# Substitutions in a minibinder against an Exiguobacterium DUF1499 protein

The target is a DUF1499 domain-containing protein from Exiguobacterium. Its binding site consists mainly of β-strands, where hydrophobic side chains lie among polar and charged ones.

Target sequence: MGLKERLQKQLETSDTHKNEKLRTHYYAATAEMLFTGLEAAITRQQGTVKRVDQGRGELAFQASGLDGLATVIMVGSGRTAVDLFLHRDGLLGPDLEKWIESIYQDLDAAYRLKMIGTREIT

Starting sequence of the 81-residue minibinder: NEEELSEEQILREYNLLNKFRNQVRRLEYFPEEPGESDEERQEQIISLYEKLKDDPSLSEEFKEELEEYYQEFLEFVEENQ

In silico complex, binder last:
Amino acid sequence: MGLKERLQKQLETSDTHKNEKLRTHYYAATAEMLFTGLEAAITRQQGTVKRVDQGRGELAFQASGLDGLATVIMVGSGRTAVDLFLHRDGLLGPDLEKWIESIYQDLDAAYRLKMIGTREIT
Amino acid sequence: NEEELSEEQILREYNLLNKFRNQVRRLEYFPEEPGESDEERQEQIISLYEKLKDDPSLSEEFKEELEEYYQEFLEFVEENQ
Repeated sequence: MGLKERLQKQLETSDTHKNEKLRTHYYAATAEMLFTGLEAAITRQQGTVKRVDQGRGELAFQASGLDGLATVIMVGSGRTAVDLFLHRDGLLGPDLEKWIESIYQDLDAAYRLKMIGTREIT
Repeated sequence: NEEELSEEQILREYNLLNKFRNQVRRLEYFPEEPGESDEERQEQIISLYEKLKDDPSLSEEFKEELEEYYQEFLEFVEENQ
């Protein structure tokens, strides 16, 4: 496989992402509230929620040229983490960074943001 | 009786477990891409599992959850031969 095939993109959030907009967001909200907010944010961007597994804290969704997975996990100290993992199907698929940024902006407007990522300490 | 993990360790274990889970979910939910075969994706999951399962710095709770995701991965691979 050549370098062209490696341009098909995936993007995920993490506590230590170099791009601040892609660092994990932590909210003072229940997982149930965040699942509701995620569905609203995804639908507003013309996506469709395909599966919700509340027991594992997962939500899978699709949009044109894009597949996504959100995770919603309570991590203690009154915080619930939301992470996003997106995969674009084609060379000219949607802007994954804008998708993540838009979802987080919607959640930030709806819920109390407690943290954005942490510096990784090894 | 409760583990007194530091906040730093709790977040570290969450991030490691989330990374592993996302690799399993990539295999289960997303199509094979040019340049990244299913075999390569499976090998990445196995390699990460082997690195984490015996790491003494990780809590027993982490290892129990890691094992649950790994068993799910093995079931998926068996069902999709």

All structures and effects described here are computational predictions, not measurements. Each trial is built on and compared with the template, meaning the best design so far. Substitutions always refer to the binder.

## Helix 1 and the adjoining loop

In trial 1, the helix 1 variant p.Asn15Gln is predicted to be about as good a binder as the template. Both amides hydrogen-bond to target Asp15. The longer glutamine also reaches target Ile121, without evident benefit, and is not retained.

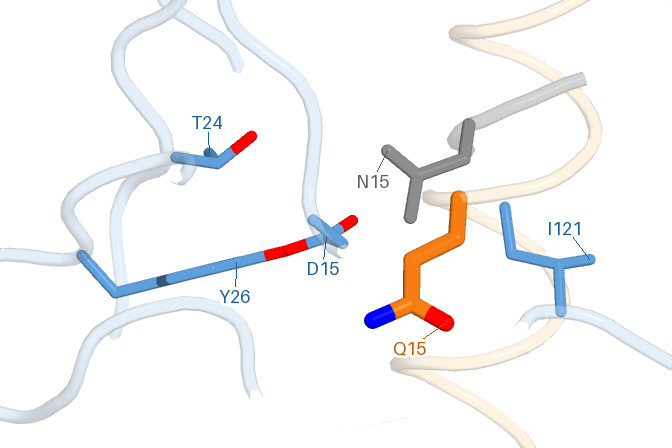
The p.Asn15Gln site, with the old side chain gray, the new one orange, and target Asp15, Thr24, Tyr26 and Ile121 blue. Here and below, any dashes link polar atoms that lie close in one sampled model; the description keeps to bonds found in a majority of the models.

In trial 2, p.Arg25Tyr + p.Phe30Tyr is a predicted loss for binding. In the template, Arg25 on helix 1 forms a salt bridge with target Glu58, while Phe30 in the loop rests against target Asp67, Gly68, Phe85 and His87. The variant cannot be placed reliably, and this trial does not separate the two substitutions.

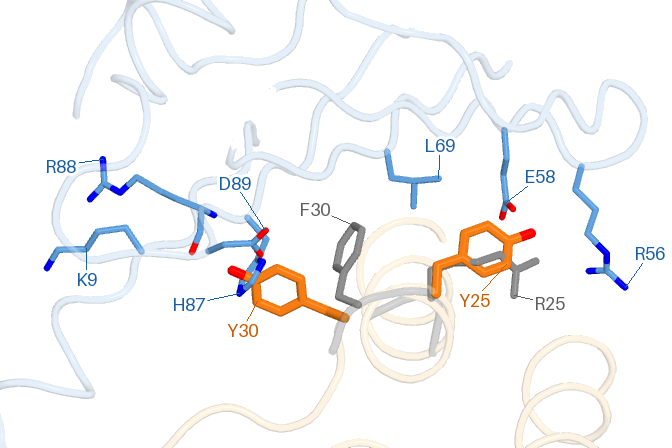
The p.Arg25Tyr + p.Phe30Tyr variant laid onto the template's pose, near target Arg56, Glu58, Leu69 and His87.

Trial 3 changes the binder by p.Phe30Tyr alone, with essentially no net effect on modelled binding. The hydroxylated ring keeps target Phe85 and His87 but leaves Asp67 and Gly68. This tolerance suggests that replacing binder Arg25 drove the preceding loss. The template is unchanged.

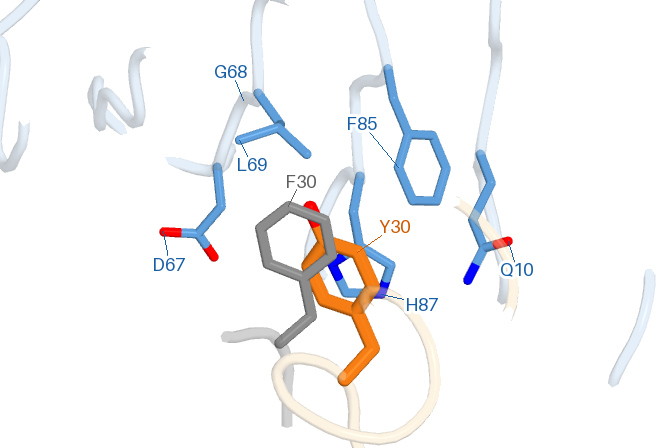
The p.Phe30Tyr site with target Asp67, Gly68, Phe85 and His87.

In trial 4, one would expect the p.Glu8Leu + p.Arg25His variant to bind more weakly than the template. Binder Glu8, on helix 1, has no persistent target contact to lose. Histidine, shorter than arginine and mostly neutral, probably cannot maintain the bridge to target Glu58, although no dependable pose is available to confirm this.

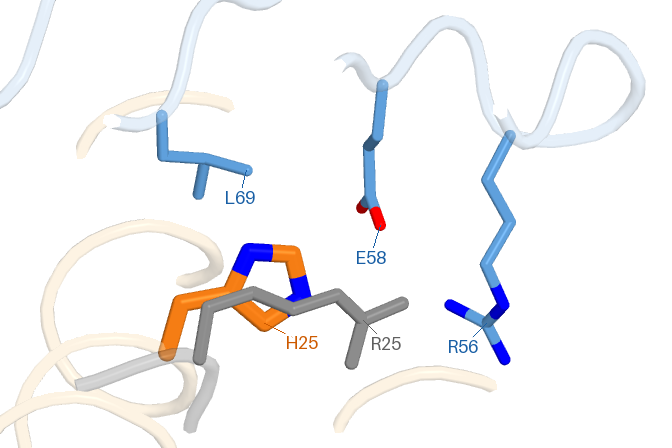
The p.Arg25His site with target Arg56, Glu58 and Leu69.

In trial 5, the p.Arg25Met variant is predicted to be a worse binder than the template, and its placement is uncertain. Methionine removes a positive charge close to target Arg56, but also the salt bridge to target Glu58. The attraction appears to outweigh the repulsion.

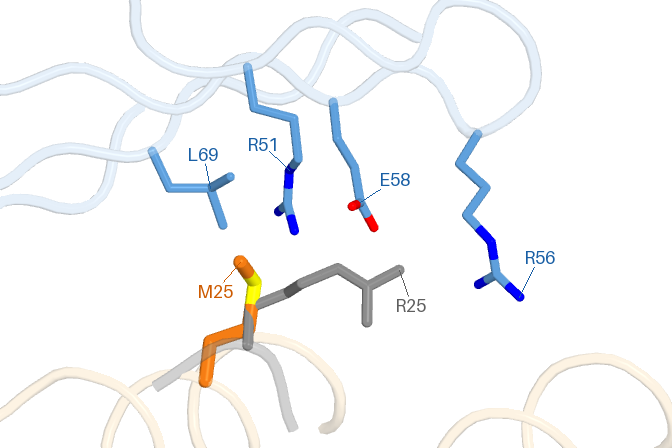
The p.Arg25Met site with target Arg51, Arg56, Glu58 and Leu69.

## The start of helix 1

In trial 6, p.Leu11Trp is a computed loss for binding. Binder Leu11 lies against target Tyr26. The much larger indole may not fit there, but the variant has no reliable pose in which to check.

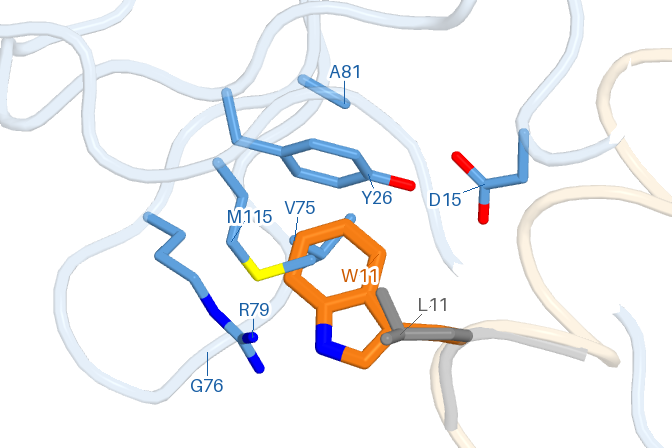
The p.Leu11Trp variant laid onto the template's pose, near target Tyr26, Val75 and Arg79.

Trial 7 introduces p.Ile10Trp, and predicted binding is impaired. Binder Ile10 only grazes target Val75, yet enlarging it leaves the complex poorly defined. A light contact evidently need not mean room for a bulky ring, though the contacts do not establish the cause.

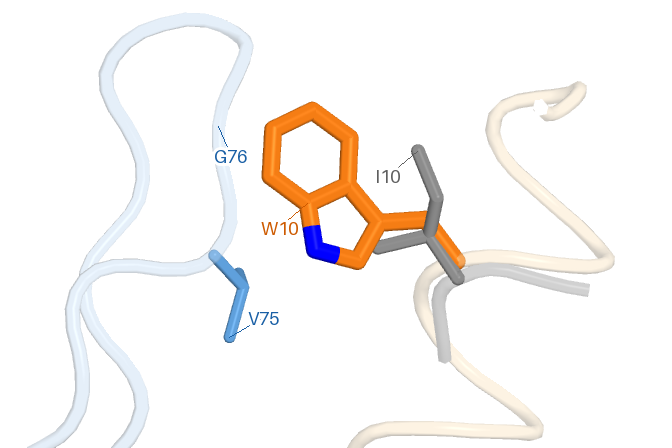
The p.Ile10Trp site with target Val75 and Gly76.

## From mid-helix 1 to the loop

In trial 8, one would expect the p.Arg21Gln variant to bind about as tightly as the template. Binder Arg21 touches target Thr71 and forms a salt bridge with target Glu58, which glutamine merely brushes. Binder Arg25 may compensate, since it gains contact with target Thr71 and is no longer close to target Arg56. The substitution is not retained.

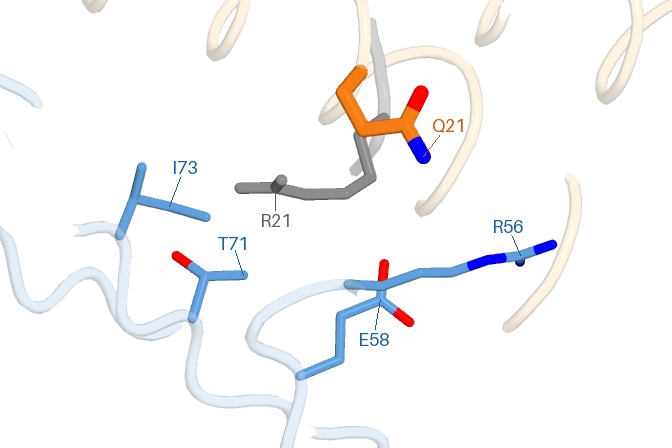
The p.Arg21Gln site with target Arg56, Glu58, Thr71 and Ile73.

In trial 9, the loop variant p.Glu33Asp is predicted to be a far better binder than the template. Glutamate hydrogen-bonds to target His87, whereas aspartate, one methylene shorter, bonds to both His87 and Gln10 of the target. Binder Arg26 gives up its own bond to that glutamine, and binder Phe30 gains contact with target Leu86. The shorter side chain plausibly seats the loop better while keeping its charge. This variant becomes the template.

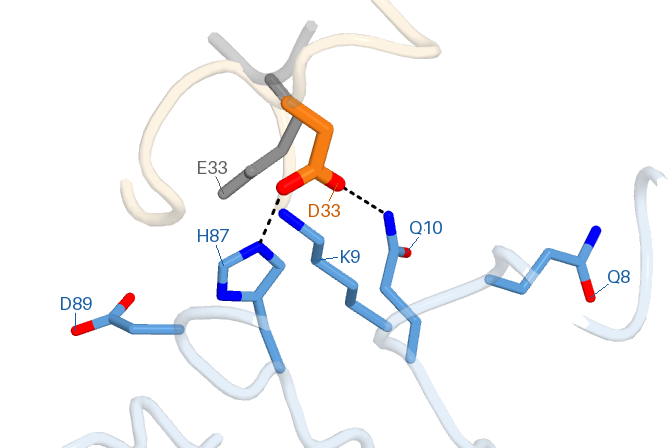
The p.Glu33Asp site with target Lys9, Gln10 and His87.

In trial 10, p.Tyr29Asn is a predicted loss for binding. Binder Tyr29, at the end of helix 1, leans on target Arg51, while the small asparagine finds no lasting partner. Binder Asp33 also loses its bonds to target Gln10 and His87, suggesting that the ring helps position the loop.

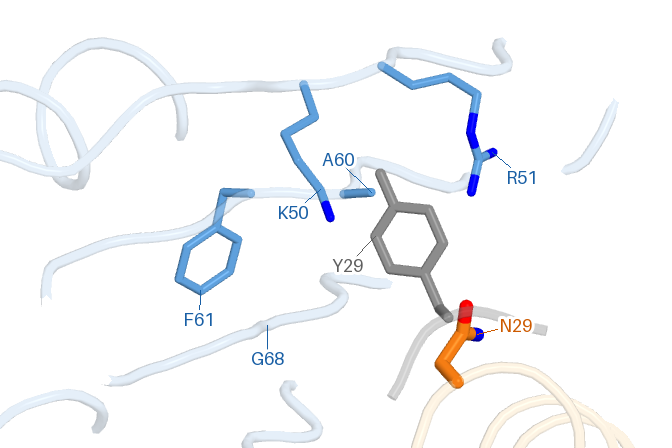
The p.Tyr29Asn site with target Lys50, Arg51 and Gly68.

Trial 11 applies p.Asn15Gln to the Asp33 template, and a large impairment of modelled binding follows. Glutamine again holds target Asp15 and reaches target Ile121, but now the binder shifts. New packing forms with target Tyr26, Met115 and Ile121, while hydrogen bonds break between binder Tyr14 and target Asp83 and between binder Asn18 and target Thr71. The added packing seems a poor exchange for these bonds.

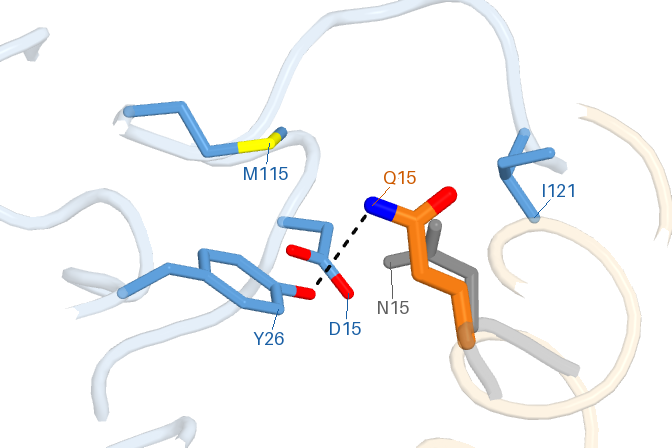
The p.Asn15Gln site, with the old binder laid onto the new pose, near target Asp15, Tyr26, Met115 and Ile121.

In trial 12, one would expect the p.Arg25Met variant to bind far more weakly than the Asp33 template. Methionine still lies against target Glu58 and Leu69 but forms no salt bridge, and binder Leu11 loses contact with target Val75. Packing alone apparently cannot replace the charge, consistent with the earlier losses at this position.

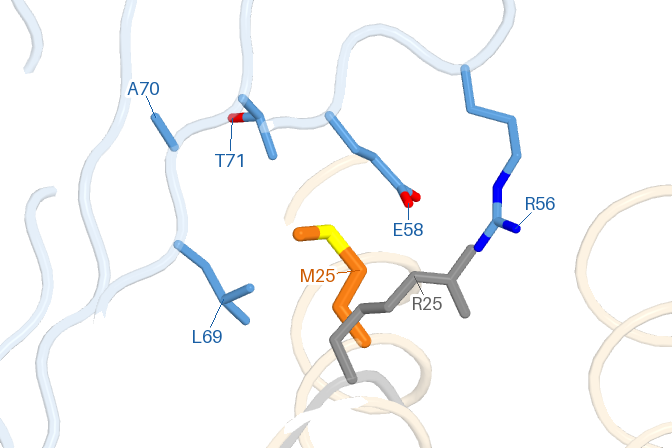
The p.Arg25Met site with target Arg56, Glu58, Leu69 and Thr71.

## Helices 1 and 3

In trial 13, the p.Leu11Ile + p.Glu72Asp variant is predicted to be a better binder than the template. Leucine touches target Tyr26, Val75 and Arg79, of which the β-branched isoleucine keeps only Val75. On helix 3, aspartate preserves the salt bridge to target Arg56. Binder Tyr14 gains packing against target Asp83, which may reflect a better-seated helix 1. Neither substitution can be credited separately, and both enter the template.

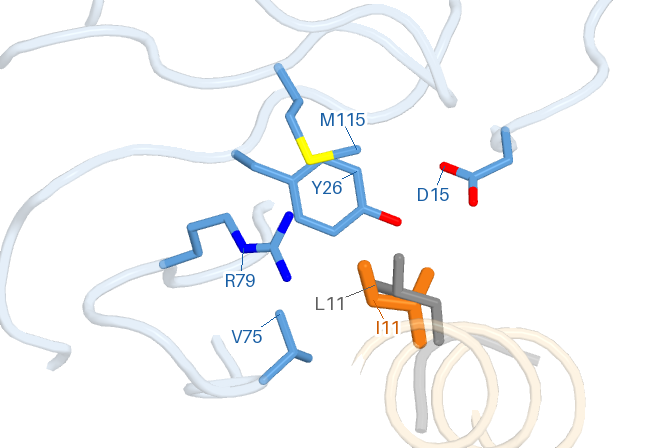
The p.Leu11Ile site with target Tyr26, Val75 and Arg79.

In trial 14, p.Asn15Gln on this template is a predicted gain for binding. Asparagine bonds only to target Asp15, whereas glutamine adds hydrogen bonds to that residue's backbone and to target Thr24 and Tyr26. In the trials where it was neutral or harmful, it reached target Ile121 instead. Binder Ile11, one helical turn away, may permit the new arrangement, although its role is not isolated. Gln15 is carried forward.

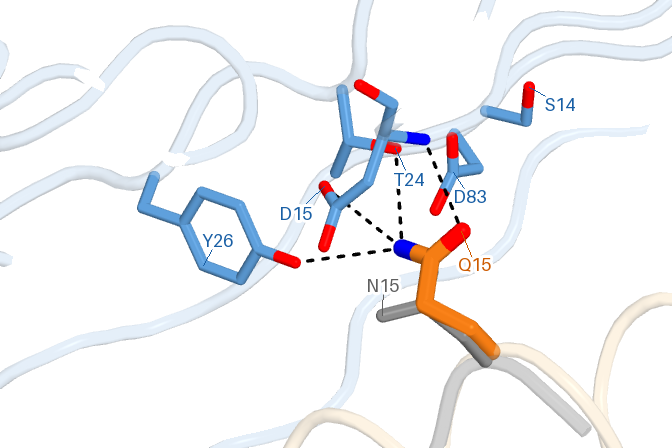
The p.Asn15Gln site with target Asp15, Thr24 and Tyr26.

## The helix 1 centre and the loop's aromatic residue

Trial 15 changes the binder by p.Asn18Leu + p.Phe30Tyr, and predicted binding is greatly impaired. Leucine touches target Thr71 and Asp83 but cannot reproduce asparagine's hydrogen bond to Thr71. Binder Phe30 sits among target Asp67, Leu69, Phe85, Leu86 and His87, whereas tyrosine makes no stable contact. Either substitution could contribute.

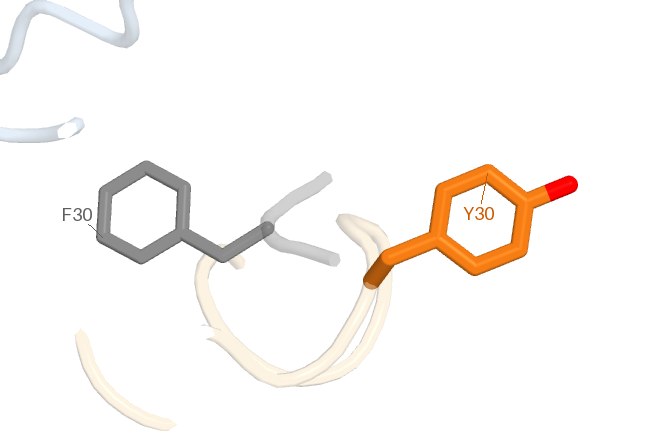
The p.Phe30Tyr site, with the old binder laid onto the new pose and no target residue close enough to be drawn.

In trial 16, one would expect the variant with p.Phe30Tyr alone to bind far more weakly than the template. Tyrosine keeps only target Phe85 and His87. The binder shifts, its Gln15 losing a bond to target Asp15, and its Asn18 and Tyr29 losing packing against target Thr71 and Leu69, respectively. The hydroxyl tolerated in trial 3 may fit poorly now that the loop is more closely engaged. Because this substitution suffices for a large loss, the effect of p.Asn18Leu remains unknown.

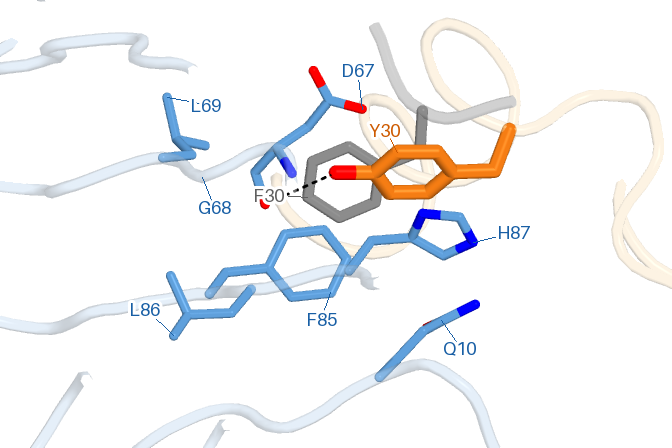
The p.Phe30Tyr site with target Asp67, Leu69, Phe85, Leu86 and His87.

## The whole interface

The best design carries p.Leu11Ile + p.Asn15Gln + p.Glu33Asp + p.Glu72Asp. It is predicted to bind far better than the starting design, with a confidently modelled interface.

Final sequence: NEEELSEEQIIREYQLLNKFRNQVRRLEYFPEDPGESDEERQEQIISLYEKLKDDPSLSEEFKEELEEYYQDFLEFVEENQ

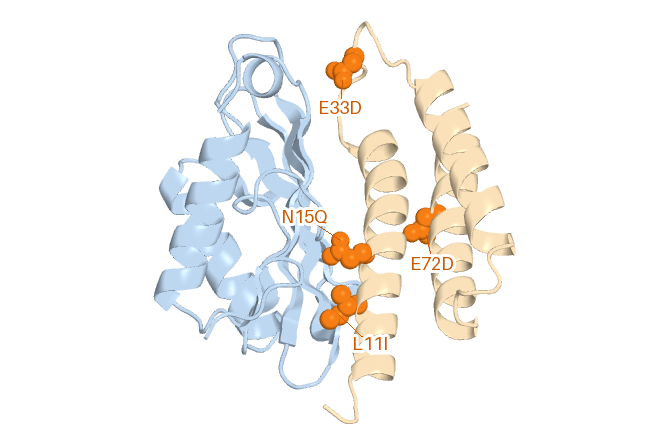
The final complex, with the target pale blue, the binder pale orange and the substituted side chains as orange spheres.

The predictions favor a helix laid across the target's strands, supported by the following loop. Early in the helix, they favor aliphatic binder residues 10 and 11 against target Val75, and disfavor tryptophan at either position. Binder Tyr14, never varied, covers target Ile73, Val75 and Ala81 and bonds to target Asp83, while binder Asn18 bonds to target Thr71. Glutamine is favored at binder position 15 only in the background where it reaches target Thr24 and Tyr26.

Further along the binder, the predictions favor Arg25 paired with target Glu58, whereas the charge of binder Arg21 appears dispensable, at least in the starting design. They also favor binder Tyr29 against target Arg51, binder Phe30 against target Phe85 and His87, and a short carboxylate at binder position 33 linking target Gln10 and His87. An acidic binder residue 72 maintains the pairing with target Arg56.

Predicted binding suffers when the binder loses the charge at position 25 or the ring at 29, or gains a hydroxyl at 30 in the refined interface. Because even conservative substitutions can change their effect with the background, they merit retesting when the template changes.